Mutating a nanobody against the phosphomevalonate dehydratase small subunit

The target is the small subunit of an archaeal phosphomevalonate dehydratase.

Target sequence: MKGRMINQGKVRAEAIVSREPLGFYGGVNAKTGIVIEKGHELEGKCVTGKVLVFPCGKGSTVGSYVIYGLAKNGVGPAAIINRETETIVATGVILADVPCVDGINIDVINTGDMLEIDAQAGRVDKIKTCILTRRVEQSSSQH

Starting nanobody, numbered sequentially along the chain: DVQLQASGGGSVQAGGSLRLSCVASQNISSFILMGWYRQVPGSQRERVALILDDITFYAGSVEGRFTISRDNAKNSIYLQMNNLKPEDSAVYYCRAFNNRNYWGQGTQVTVSS

Modelled complex:
């Protein structure tokens, strides 16, 4: 998949996906990396070390500093992928030095997918885990 | 089109100082943030210093030695680099962000031991 670089970096990590917008100020705890917005589809989930995938940000411009705080506290996402990265998220990932790409069709990415990102190239690829891929292929062939 | 022009690189012995300048083609008060990055061959660019309004952010490896500053009247940001070390050798790039990313051409800094 090809998109637009928002902030450079290379990373390989597991995706955590929200189909709804995510707000950082009041929605993600900067000390724990846990989504705390009541009723959000990721409520109670930890974003730490994941590729955090969501359509766009929402809420206060203070959200940029929450993204910075997540990284400073060592509990932030490994990367952010958006359909459209708005200014709050873009500023936050630049401050936090978090890889970020937008213009991605996030509908084809599911929670648990292993992603490989080269943000400088605007590239986001789904990769197969060798163990899971081998087991599934062998079972399918015998049935 | 926004253009950023970085200058002030050069060769210096360890312990020396350099001052980098980045001049923008438009009023720098229109940018949300500006900053300096550096790159050695074979590595990704790394963040060195950022300025957002009057708040500054530094990489741990340069904190206390490098100072970013802004002069709106000259449409410029600066990086004062003191007590330079051989590991500071890199191509230095300036960045500006509004709703797009703008990068300057690099300026080489070489610190010999």

All structures and binding changes described here came from computational prediction, not from experiment.

The first step, L33→K in the nanobody's CDR1, was predicted to destabilize the complex severely. The leucine had rested against the target's I94, and with lysine no reliable binding pose emerged. A charge is costly to bury beside a hydrocarbon side chain, which probably explains the result. The starting design remained the template.

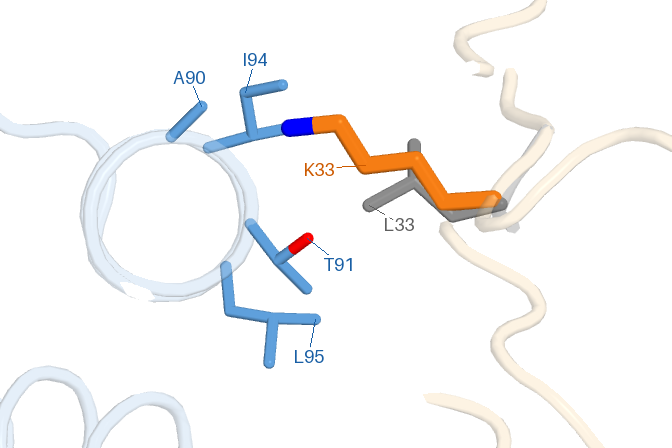
L33→K overlaid on the earlier pose near the target's A90, T91, I94 and L95, with the old side chain gray, the new one orange and target residues blue. Only one of the repeated predictions is pictured each time, with dashes for its possible hydrogen bonds; the discussion ignores those that don't recur across predictions.

L50→F, in CDR2, gave a poorer predicted binder. Leucine had touched both I94 and L95 of the target, whereas phenylalanine kept only L95. Some new packing appeared on the target's T91 and Y65, but the nanobody's L52 lost its contact with L95, and its N101 lost a hydrogen bond to the backbone of target I6. Shape seemed to matter here as well as hydrophobicity, so the leucine stayed.

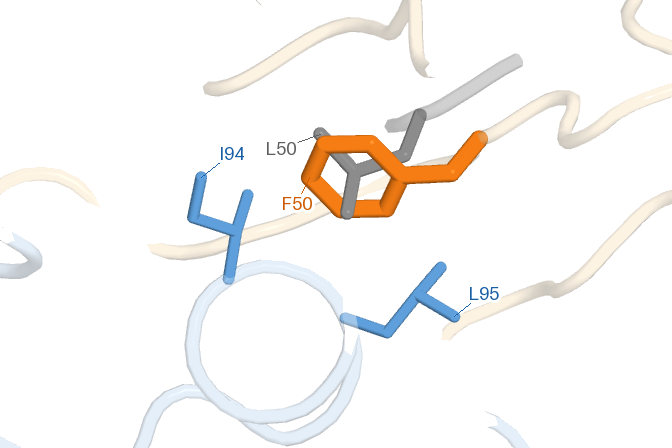
L50→F beside the target's I94 and L95.

L50→R was predicted to impair binding greatly. Leucine's packing against the target's I94 and L95 gave way to a complex that could not be modelled with confidence. Those two side chains offer nothing to compensate an arginine's charge, a likely cause. The template was unchanged.

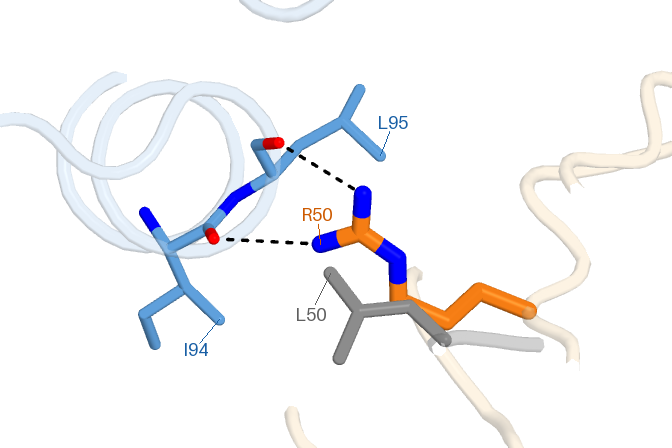
L50→R with the target's I94 and L95.

For L33→D, the predicted effect was strongly negative. The short, acidic aspartate replaced the leucine that met target I94, and no dependable pose was found. Since both charge signs had fared badly, this site appeared to need a nonpolar side chain, and L33 was retained.

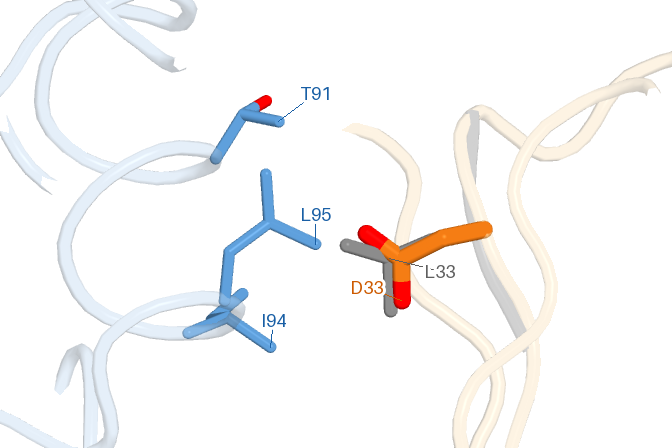
L33→D placed on the earlier pose, near the target's T91, I94 and L95.

The next step, R95→F in CDR3, was predicted to stabilize the complex. Arginine had hydrogen-bonded to the target's N7 and the backbone of I6 while leaning on I94. Phenylalanine gave up both bonds and kept the I94 contact. Elsewhere, the nanobody's L33 gained target L95 and its I55 gained Y65, while its L52 lost L95. Covering I94 with an uncharged ring was apparently worth more than the two hydrogen bonds. This variant became the template.

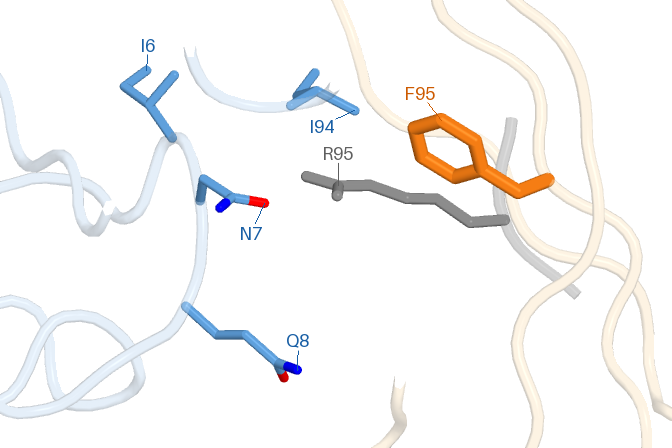
R95→F among the target's I6, N7, Q8 and I94.

L33→W + L52→R + I55→G + F57→Y produced a much poorer predicted binder. Tryptophan kept leucine's contacts with the target's I94 and L95, and added packing and a hydrogen bond at T91. In CDR2, however, R52 only grazed the target's Y65, where leucine had packed, G55 let go of that ring, and Y57 kept L95 but lost Y65 and Y68. The nanobody's L50 also lost L95. New hydrogen bonds elsewhere evidently did not make up for the thinner packing, though no single mutation could be blamed. None was kept.

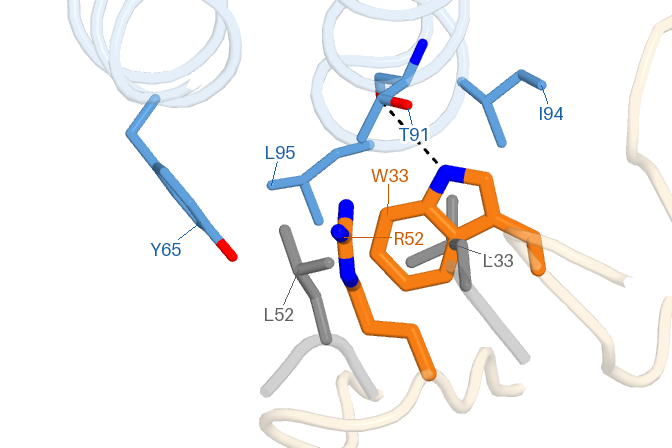
L33→W and L52→R facing the target's Y65, T91, I94 and L95.

I55→N, in CDR2, was predicted to improve binding. Isoleucine had simply packed against the target's Y65. Asparagine hydrogen-bonded to it, and the nanobody's nearby D53 gained a bond to it too. Tyrosine carries a hydroxyl as well as a ring, so this part of the surface could plausibly reward a small polar partner. N55 joined F95 in the template.

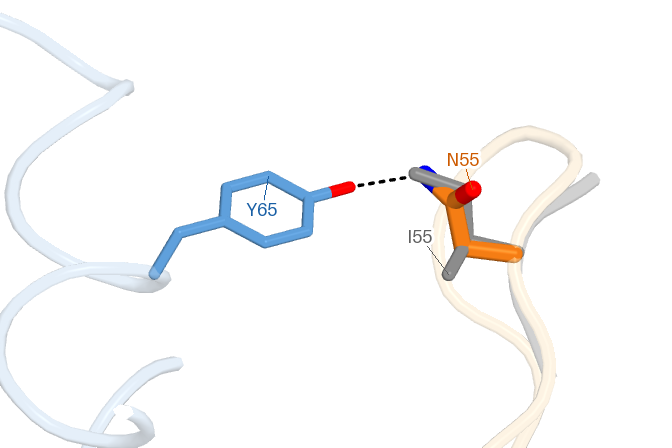
I55→N next to the target's Y65.

L33→G + F57→W + F97→M + N99→H was predicted to destabilize the complex heavily. In the template, L33 had covered the target's T91, I94 and L95, F57 had covered Y65, Y68 and L95, and CDR3's F97 had covered A90 and I94, while N99 hydrogen-bonded to T87. The variant had no trustworthy pose. Removing one packing side chain and reshaping two others may have disrupted the fit, but the effects could not be separated. The template stood.

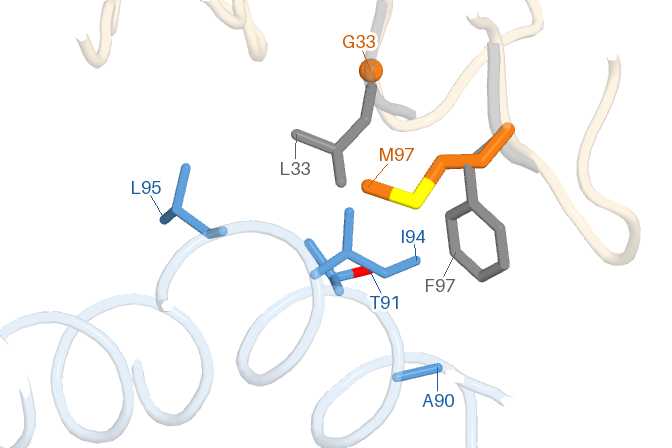
F97→M and L33→G superimposed on the earlier pose, by the target's A90, T91, I94 and L95.

F95→I had a large negative predicted effect. Unlike phenylalanine, isoleucine made no lasting contact with the target's I94 or any other target residue. The nanobody's N99 also lost its bond to T87, although its N101 regained one to the I6 backbone. Hydrophobicity alone was not enough, probably because the shorter, branched side chain lacked the reach. F95 stayed.

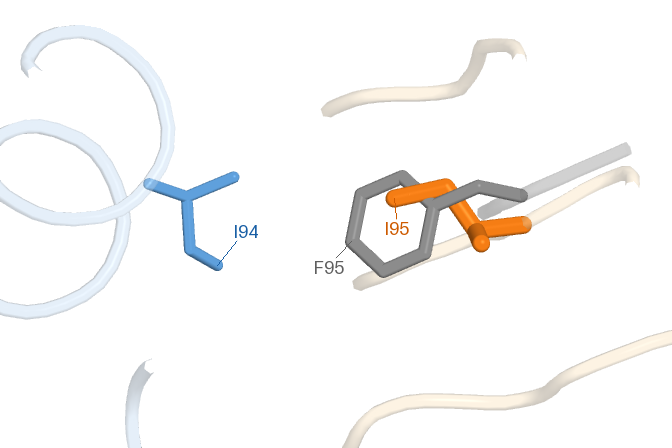
F95→I and the target's I94.

With L33→Q + D53→F + F57→S + F95→L, the nanobody was a far poorer predicted binder. No convincing pose formed, so the new contacts could not be read. The mutations put polar groups where L33 and F57 had packed around target L95, removed the carboxylate that bonded to target Y65, and took away the ring on target I94. Any of these could have contributed, and all were discarded.

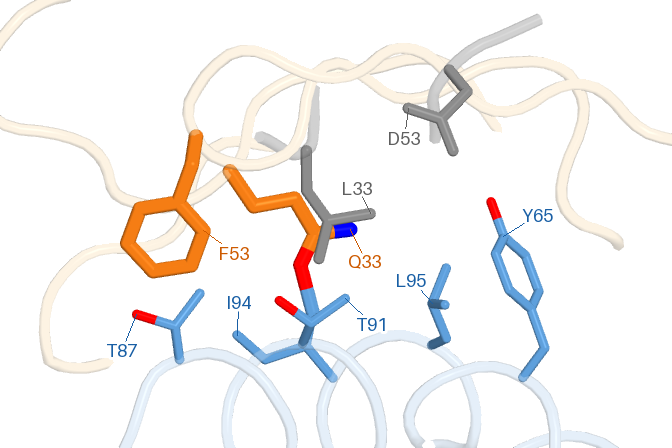
L33→Q and D53→F with the target's Y65, T87, T91, I94 and L95.

R100→G, in CDR3, left predicted binding about the same. Arginine had made no persistent target contact, and glycine merely brushed the target's R4. The nanobody's R47 and N101 gained hydrogen bonds to the target backbone, while its I32 lost T91 and its N99 lost T87. The arginine seemed dispensable, but the template did not change.

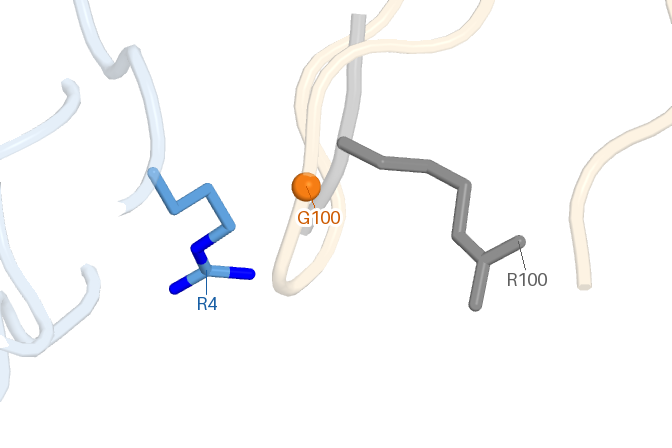
R100→G near the target's R4.

The predicted effect of F57→N, in CDR2, was roughly neutral. Phenylalanine's packing on the target's Y65, Y68 and L95 was exchanged for a hydrogen bond to the L95 backbone. The nanobody's framework residue R47 gave up its own bond to that backbone and formed a salt bridge with target D97. Meanwhile, its D53 switched from bonding with Y65 to packing on it, and its I32 lost T91. Gains and losses apparently balanced, and the template kept F57.

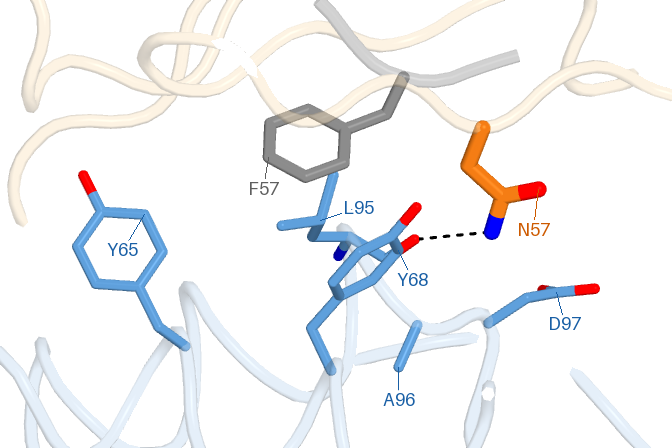
F57→N amid the target's Y65, Y68, L95, A96 and D97.

T56→I, also in CDR2, made essentially no difference to predicted binding. Neither threonine nor isoleucine touched the target consistently, so the extra hydrophobicity seemed to have nothing to act on. The template stayed as it was.

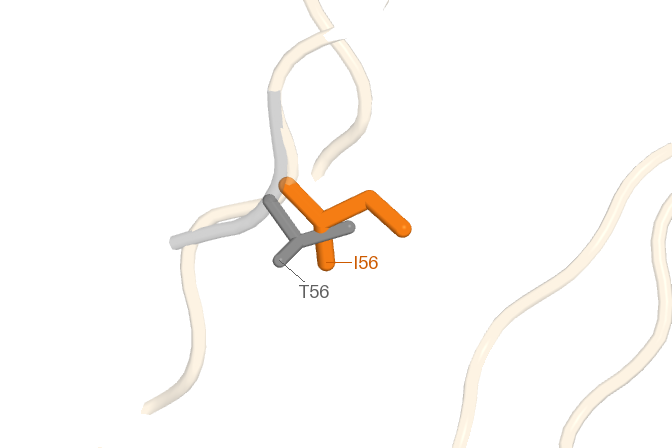
T56→I, with no target residue close enough to be drawn.

T56→I + F57→N + N99→G + R100→G was predicted to improve binding. Position 56, previously out of contact, now hydrogen-bonded through its backbone to the target's Y68. N57 kept phenylalanine's contact with Y68 and bonded to the L95 backbone, and the nanobody's R47 again traded that backbone for the D97 salt bridge. G99 only skimmed target T87, where asparagine had made a hydrogen bond, and position 100 stayed out of contact. The nanobody's N55 lost its bond to Y65 but packed against it, as did D53, while I32 lost T91.

Three of these mutations had been neutral individually, and N99→G had not been tested alone. The gain could therefore have come from that glycine or from the combination, perhaps by letting CDR2 settle against Y68. All four were carried into the template.

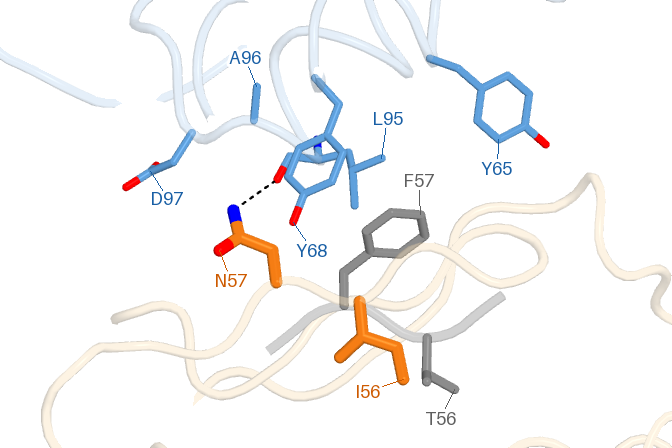
F57→N and T56→I alongside the target's Y65, Y68, L95, A96 and D97.

F95→Y was predicted neither to improve nor to impair binding appreciably. Tyrosine packed on the target's I94 as phenylalanine had, and its hydroxyl found no partner on the target. This supported the idea that the ring was what mattered. The template retained F95.

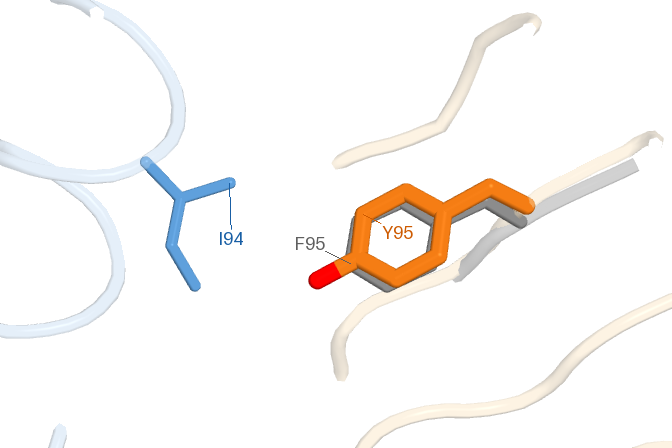
F95→Y against the target's I94.

L52→G + N57→Y + F95→L + G99→M was predicted to impair binding severely. In the template, L52 had spanned the target's Y65, T91 and L95, N57 had engaged Y68 and the L95 backbone, F95 had met I94, and G99 had hardly touched T87. No credible pose remained. Losing both the leucine side chain and the ring was a plausible cause, though neither was isolated here, and the variant was dropped.

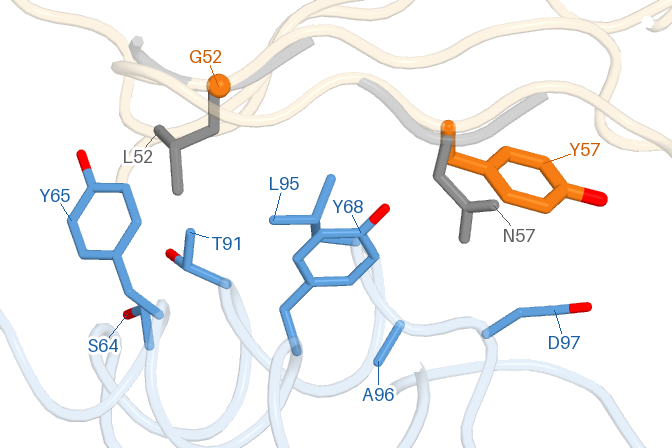
N57→Y and L52→G laid over the earlier pose, near the target's Y65, Y68, T91, L95 and D97.

The best design overall carried I55→N + T56→I + F57→N + R95→F + N99→G + R100→G. It was a far better predicted binder than the start, with a confidently modelled interface.

Final sequence: DVQLQASGGGSVQAGGSLRLSCVASQNISSFILMGWYRQVPGSQRERVALILDDNINYAGSVEGRFTISRDNAKNSIYLQMNNLKPEDSAVYYCFAFNGGNYWGQGTQVTVSS

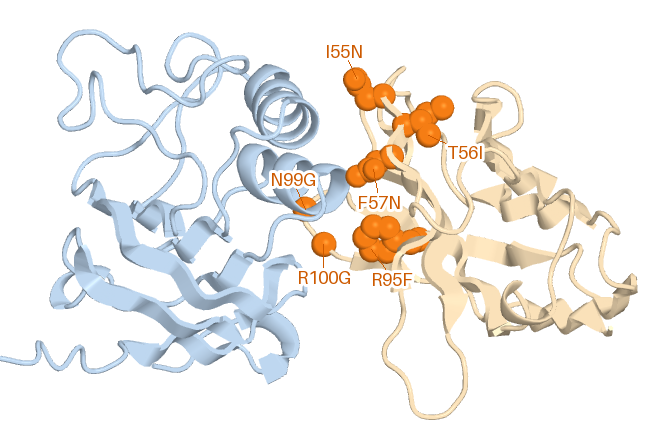
The whole final complex, with the target pale blue, the nanobody pale orange and the side chains that differ from the start as orange spheres.

The predictions favored, above all, close nonpolar coverage of the target's helical patch at A90, T91, I94 and L95. The nanobody supplied it with leucines at 33, 50 and 52 and phenylalanines at 95 and 97, although 52 and 97 were only changed in combinations. Position 95 did best with an aromatic ring, either phenylalanine or tyrosine.

Around that patch, the predictions accommodated polar partners. The nanobody's D53 and N55 lay against the target's Y65, and positions 55 to 57 engaged Y68. N57 bonded to the target's L95 backbone, and R47 paired with its D97. Glycines were acceptable at 99 and 100, and the hydrogen bonds to the target's I6, N7 and T87 proved expendable.

The changes to avoid, by these predictions, were a charge at 33 or 50, phenylalanine in place of L50, a shorter aliphatic side chain at 95, and replacing several of the central packing residues at once.